The site on the dUTP diphosphatase of Mycoplasmopsis synoviae presents a mixed chemical problem: nonpolar side chains on helices and aromatic rings on a loop lie among acidic and basic groups. A binder has to cover the former while accommodating the latter. The starting design, an 81-residue minibinder, approaches this surface with helices 1 and 3.

Target sequence: MNLKEIFLRQKALDEKILQKSNSLRSEKLDSNYRFKLASIALLVELAEFANEIESFKYWKANKKDNSAKIREEFADALHFLVSFANEYKICYNVSTKIISDDINIQLIEILKSVVDFFNDLNKEKLTKAFELILGIYQMLGYTEADLLSDYIKVNEKNLKRLENNY

Starting binder sequence: GDDEDRFEIEILALLIRLIQVYKRGPNSGDGRAEFRKAARDAMREAGDLRRQFPDVSDEVWRNFLDILRELAQAMLDALKR

The two are predicted to dock like this:
Amino acid sequence: MNLKEIFLRQKALDEKILQKSNSLRSEKLDSNYRFKLASIALLVELAEFANEIESFKYWKANKKDNSAKIREEFADALHFLVSFANEYKICYNVSTKIISDDINIQLIEILKSVVDFFNDLNKEKLTKAFELILGIYQMLGYTEADLLSDYIKVNEKNLKRLENNY
Amino acid sequence: GDDEDRFEIEILALLIRLIQVYKRGPNSGDGRAEFRKAARDAMREAGDLRRQFPDVSDEVWRNFLDILRELAQAMLDALKR
Repeated sequence: MNLKEIFLRQKALDEKILQKSNSLRSEKLDSNYRFKLASIALLVELAEFANEIESFKYWKANKKDNSAKIREEFADALHFLVSFANEYKICYNVSTKIISDDINIQLIEILKSVVDFFNDLNKEKLTKAFELILGIYQMLGYTEADLLSDYIKVNEKNLKRLENNY
Repeated sequence: GDDEDRFEIEILALLIRLIQVYKRGPNSGDGRAEFRKAARDAMREAGDLRRQFPDVSDEVWRNFLDILRELAQAMLDALKR
């Protein structure tokens, strides 16, 4: 997938967030700690995404069309993921990886890959997680055009929120 | 087989619930202790699932149990005081 516009928009958002940060003088920021916390935040967004898919809720007779919520939750997760990708200088042409036709197995491997990144912060681990996460979006039948649309909607909401919160 | 598919679904549901407990915990003064208890309960629930699905291979069981442990430990490490 070509994510060039998504990467550019995320970089712009992250620069605005940084400008609003006032932790100037006393900052002995452990960048590993920040990345570890952000990778846990990514896990939280992925769990909300998985919960909207409902593929593991075998007790439901009618699985709802949650497409709008699924797409929104994915875009929330994508903001963290692309922020990491910009930090690690991942190429904006990102491959998709599907390791199973079983969406539940794909989800488990996604969660494992983000935990692996948490435990070993590097470009290779992040790339694997990114490819698997894009893979499930494709498995759900969504396109690159859908992904850009979903990202922009959430990105504009995040920019609005940032401008209003001082 | 069918039992392994159902087992996978139950394990995924367990992982998702544990992550959602973490989301709540960071907002309380006792969040780390609450999550640690939830993680122990999740490990116990996984043991109960093993007994419900006796045909699941030891290799499949150990793989999912390891994922659950690693997830729980990562989230505990993130909750350091």

All structures and changes in binding described here are computed, not measured. Each candidate carries mutations in the binder and is compared with the reference, the best design up to that point.

In the I67L candidate, the predicted interaction with the target is strengthened. On helix 3, Ile67 rests against target Lys112, whereas leucine also reaches target Val115. Moving the branch farther from the backbone plausibly improves the nonpolar fit. This candidate becomes the reference.

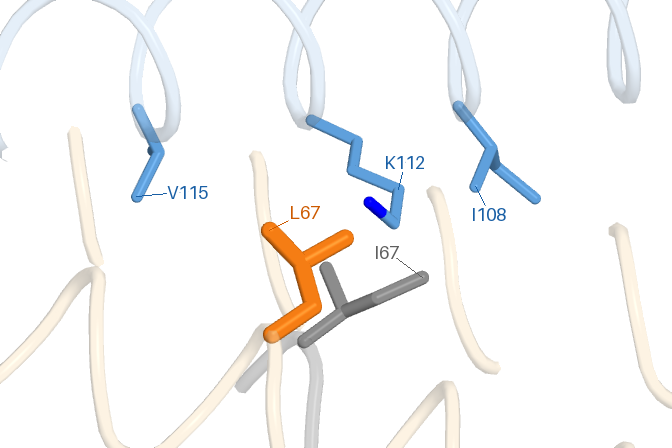
I67L beside target Ile108, Lys112 and Val115, with the old side chain in gray, the new one in orange and target residues in blue. The close-ups each come from a single predicted structure, whose polar contacts are dashed; a bond that most other predictions lack is treated as absent in the text.

The K23N candidate probably binds the target far worse. Lys23, on helix 1, lies along target Val44 and forms a salt bridge with target Glu48. The mutant cannot be placed reliably, but short, neutral asparagine would lack both the reach and the charge for that pairing.

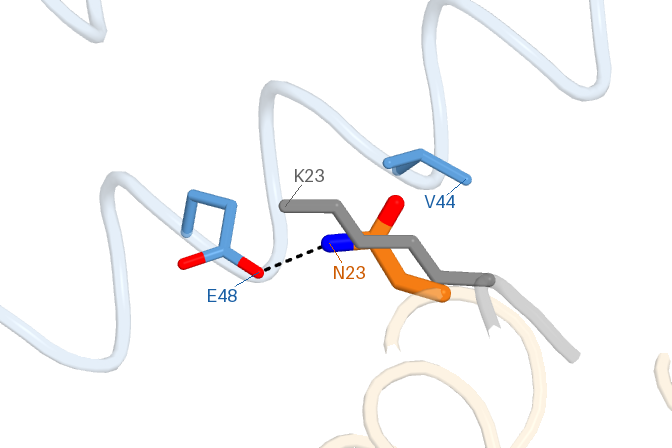
K23N with target Val44 and Glu48.

The complex with E10N/A13F/I19R/K23I is predicted to be much less tight than the reference, and its geometry is uncertain. These helix 1 mutations remove the lysine again, enlarge the alanine facing target Phe56, and put a charge where Ile19 meets target Val44, Ala47 and Leu111. Any of these could contribute.

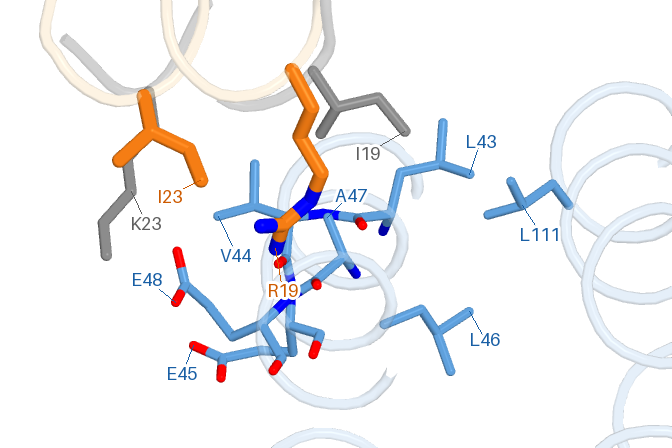
I19R and K23I, laid onto the earlier design's pose, near target Val44, Ala47, Glu48 and Leu111.

Against the reference, I9V/I19L/A74S ranks far lower for predicted binding and yields no dependable pose. The mutations look mild, but they shorten the side chain against target Phe56 and Tyr58, reshape the one on target Val44 and Ala47, and add a hydroxyl beside target Phe118. Their effects cannot be separated.

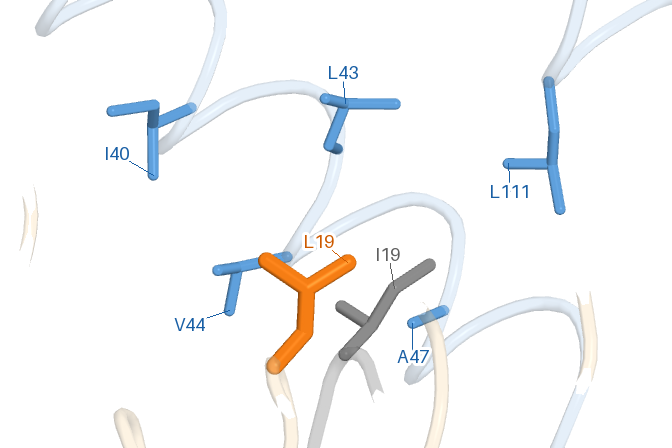
I19L among target Ile40, Leu43, Val44, Ala47 and Leu111.

With L67Y, the modelled interaction is greatly weakened. Tyrosine keeps the leucine's contacts with target Lys112 and Val115 and adds a hydrogen bond to target Asp116, so the contacts do not explain the decline. One possibility is that accommodating the hydroxyl costs more than its hydrogen bond returns.

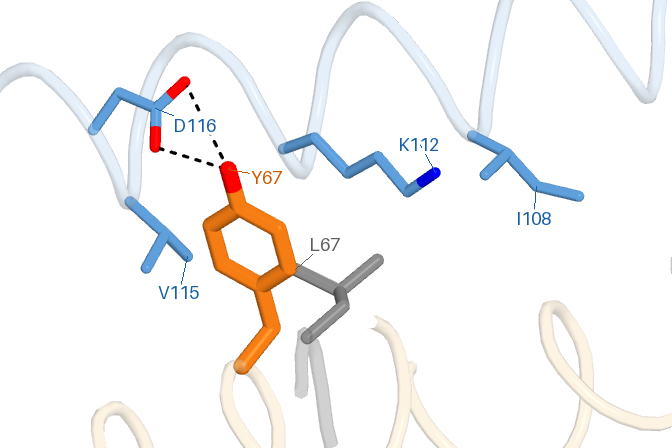
L67Y with target Ile108, Lys112, Val115 and Asp116.

The I9A/E10D/A74I candidate is expected to bind far better. Ala74 touches only target Phe118, while isoleucine extends to target Ile40 and Val115 as well, apparently filling a hydrophobic space. On helix 1, Asp10 lies against target Tyr58 and hydrogen-bonds to it, where glutamate only grazed it, and Ala9 keeps the contacts with target Phe56 and Tyr58. The gain belongs to the set, and all three mutations enter the reference.

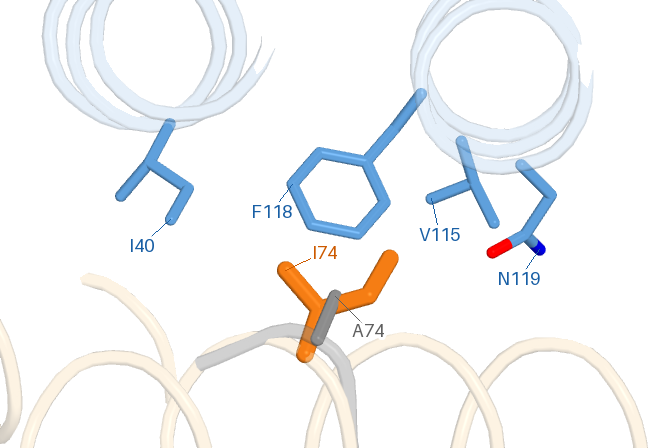
A74I with target Ile40, Val115, Phe118 and Asn119.

The A13L complex is computed to be much less tight than the reference. Alanine sits against target Phe56; leucine also reaches target Trp59, but binder Leu71, on the other interface helix, loses target Leu43. Added bulk against this loop may shift the seating of the whole binder.

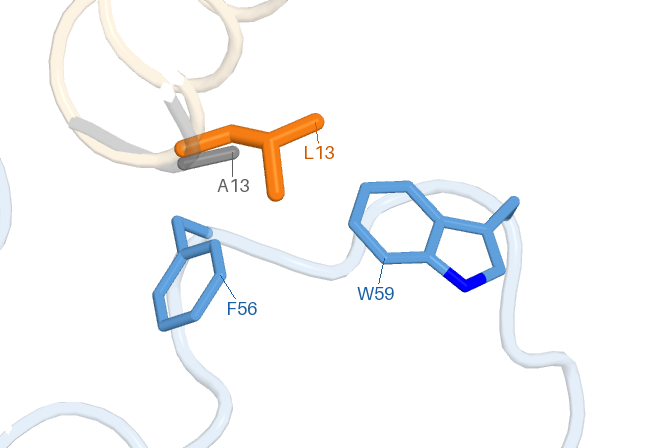
A13L next to target Phe56 and Trp59.

Compared with the reference, L12I/F64V/L67A ranks far lower in predicted binding, with no well-defined placement. Leu12 ordinarily nestles among target Phe56, Asn104, Leu107 and Ile108, Phe64 covers target Ile108, and Leu67 spans target Lys112 and Val115. Reshaping the first while shortening the others probably erodes the central packing.

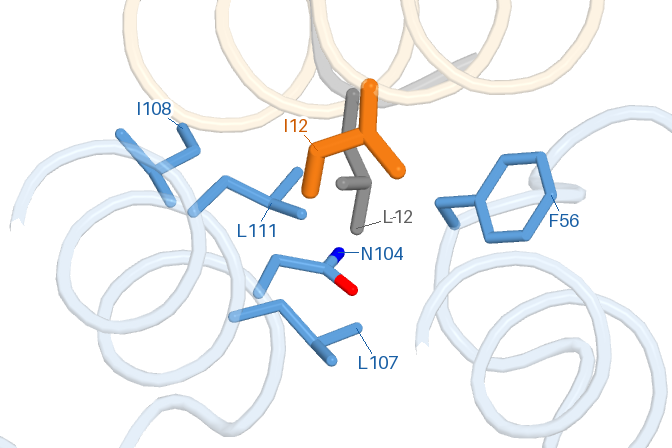
L12I among target Phe56, Asn104, Leu107, Ile108 and Leu111.

In E8Q/A9G/L15W/K23F, the predicted interaction is severely weakened and the binding mode is unresolved. Neutralizing Glu8 should ease repulsion from target Asp102. However, the candidate also removes the methyl group facing target Phe56 and Tyr58, puts a large ring by target Leu111, and gives up the salt bridge to target Glu48.

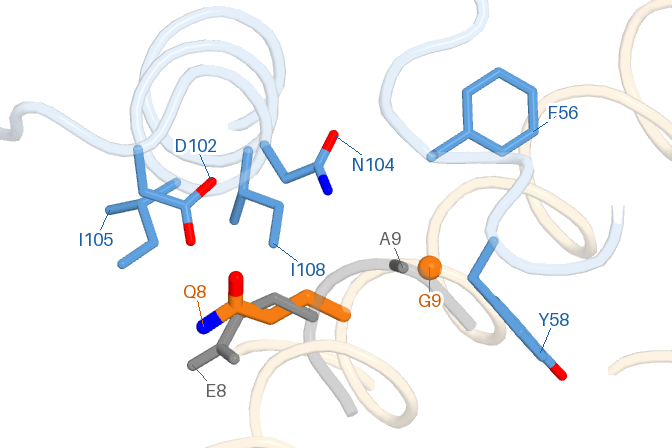
E8Q and A9G near target Phe56, Tyr58, Asp102 and Ile105.

The F64I/L67P/E70K candidate probably binds far worse, and no trustworthy complex emerges. Proline in place of Leu67 is likely to distort helix 3. The other mutations replace the ring on target Ile108 and reverse the charge of Glu70, which in the reference touches target Val115 and hydrogen-bonds to target Asn119.

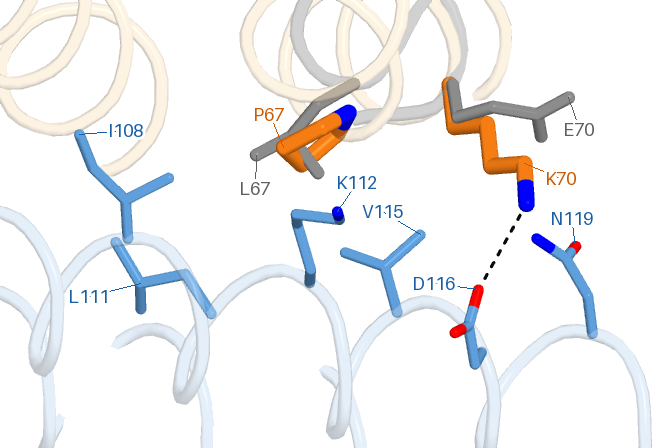
L67P and E70K facing target Lys112, Val115, Asp116 and Asn119.

The complex with R6S/L15M/I16V/I74T is predicted to be less tight than the reference. Thr74 keeps target Phe118 and hydrogen-bonds to target Asn119, but relinquishes target Ile40 and Val115. Val16 no longer reaches target Ala50, and Ser6 only brushes target Tyr58, against which arginine rested. Met15 adds target Ile108, yet the combined loss of packing appears to outweigh the new contacts.

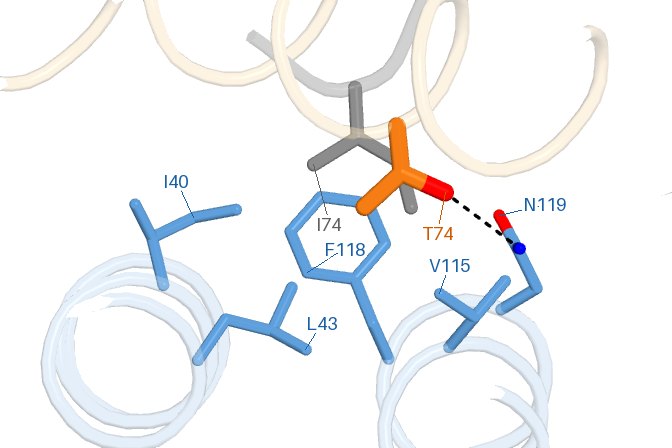
I74T with target Ile40, Leu43, Val115, Phe118 and Asn119.

Measured against the reference by computation, D5G/E8I/K23L ranks far lower for binding. It removes the acidic groups near target Asp102, and Ile8 lies against target Asn104 and Ile105. Leu23 retains target Val44 but cannot pair with target Glu48. Given the K23N result, the missing salt bridge is the likeliest cause, although it is not isolated here.

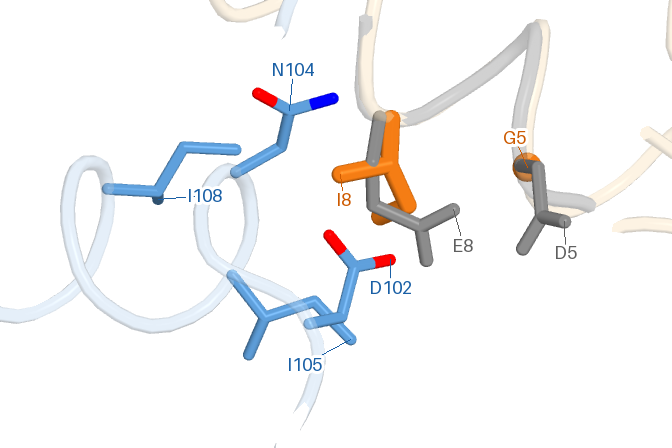
E8I and D5G near target Asp102, Asn104, Ile105 and Ile108.

In the Q20R candidate, the modelled interaction is essentially preserved. Gln20, on helix 1, skims target Glu48 and Asn51; arginine lies against both and forms a salt bridge with the glutamate. That acid is already paired with binder Lys23, so a further cation may add little, and binder Phe64 meanwhile loses target Ile108. The mutation is not retained.

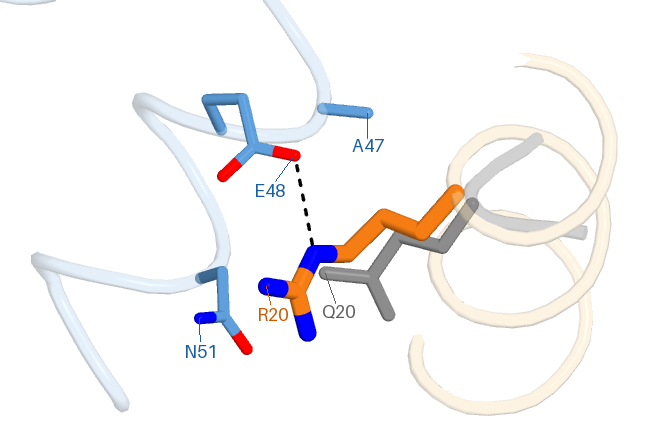
Q20R with target Ala47, Glu48 and Asn51.

The D5R/A13G/N63D/F64R candidate is expected to bind better. Arg5 replaces a repulsion from target Asp102 with salt bridges to target Asp101 and Asp102. On helix 3, Arg64 keeps the phenylalanine's contact with target Ile108 and pairs with target Glu109. Position 63, previously without a steady partner, now pairs with target Lys112, although its aspartate is also near target Glu109. Gly13 largely withdraws from target Phe56. Better charge matching is a reasonable explanation, but no mutation is tested alone, and all four pass into the reference.

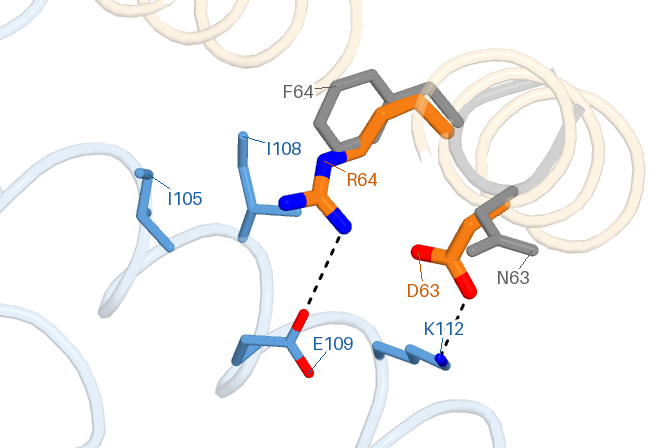
F64R and N63D with target Ile105, Ile108, Glu109 and Lys112.

The L15W/I19L/R64K complex is computed to be much less tight than the reference. Trp15 extends beyond target Leu111 to target Leu46 and Ala47, while Leu19 exchanges target Val44 for Leu43. Lys64 stays on target Ile108 but loses the salt bridge to target Glu109, and binder Leu67 leaves target Val115. Crowding by the large ring and the lost ion pair may both matter.

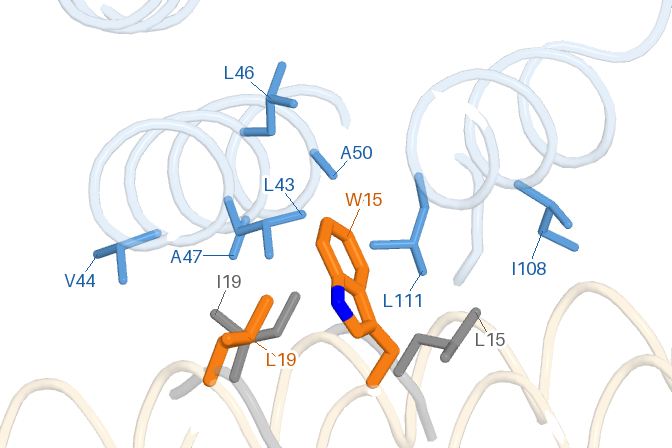
I19L and L15W among target Leu43, Val44, Leu46, Ala47 and Leu111.

Relative to the reference, R6N/I11L/L12F/I19L ranks lower for predicted binding. Phe12 gains target Ala50 and Leu111 and loses target Asn104, while binder Ile16 moves off target Phe56. Leu19 again forfeits target Val44. Asn6 still meets target Tyr58, and position 11 loses only a marginal contact with target Ile108. The pattern suggests that existing packing is displaced more than extended.

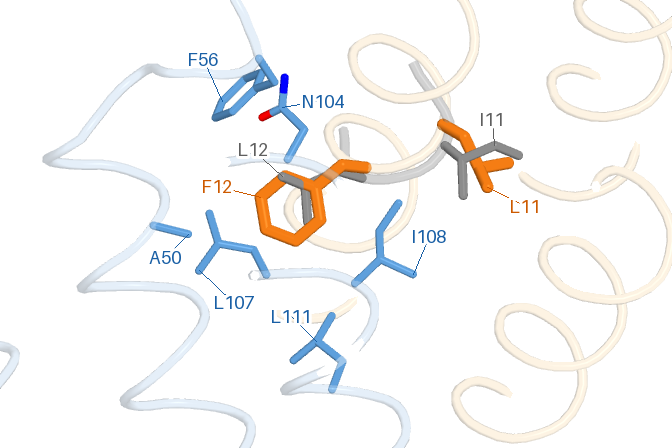
L12F and I11L near target Ala50, Phe56, Leu107, Ile108 and Leu111.

With L67F, the predicted interaction is largely preserved. Phenylalanine keeps target Lys112 and Val115 and adds target Leu111, while binder Leu71 loses target Leu43. A ring is evidently tolerated, which points to the hydroxyl as tyrosine's liability, although the two were tested in different backgrounds. Leucine remains in the reference.

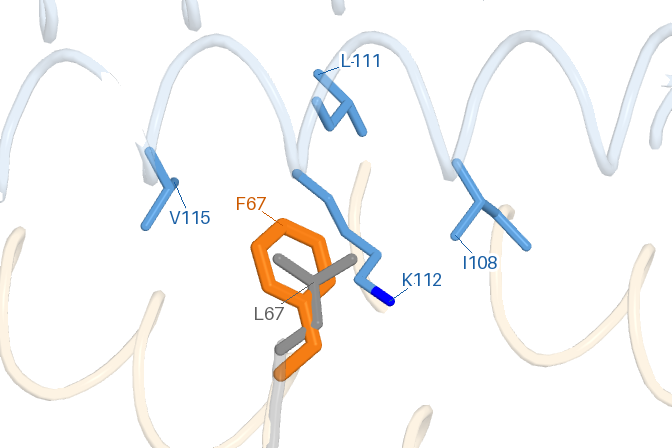
L67F with target Ile108, Leu111, Lys112 and Val115.

The best design overall is D5R/I9A/E10D/A13G/N63D/F64R/I67L/A74I. It is predicted to bind far better than the starting design, and its interface is modelled with confidence.

Final binder sequence: GDDERRFEADILGLLIRLIQVYKRGPNSGDGRAEFRKAARDAMREAGDLRRQFPDVSDEVWRDRLDLLRELAQIMLDALKR

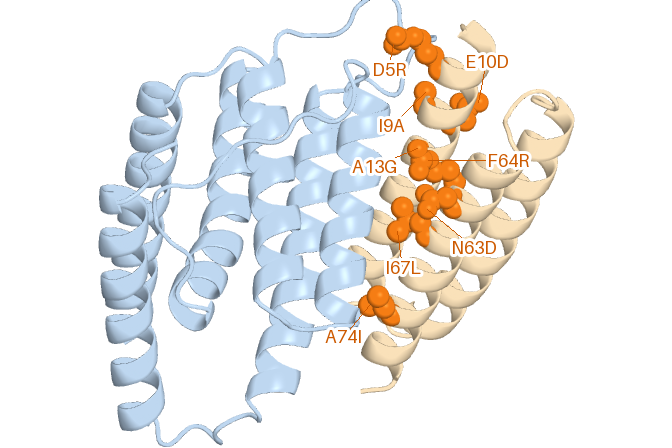
The whole final complex, with the target in pale blue, the binder in pale orange and side chains that differ from the start as orange spheres.

The predictions favor a closely fitted nonpolar center. On binder helix 1, Leu12, Leu15, Ile16 and Ile19 cover target Val44, Ala50, Phe56, Leu107, Ile108 and Leu111. On helix 3, leucine or phenylalanine at 67 covers target Lys112 and Val115, Leu71 meets target Leu43, and isoleucine at 74 reaches target Ile40, Val115 and Phe118. The target's aromatic loop appears to suit small side chains at binder positions 9 and 13, with Asp10 hydrogen-bonding to target Tyr58.

Around this center, the predictions favor complementary charges. The clearest case is binder Lys23 opposite target Glu48, since every candidate lacking it fares far worse. Arginines at binder positions 5 and 64, facing target Asp101, Asp102 and Glu109, and aspartate at 63, facing target Lys112, are supported as part of a group.

The changes to avoid on this evidence are loss of Lys23, bulk at 13 and tyrosine at 67. Proline at 67, tryptophan at 15, replacement of Leu12 or Ile19, and polar residues at 74 are also suspect, though seen only in combinations. Additional contacts do not by themselves improve predicted binding, particularly when established ones are displaced.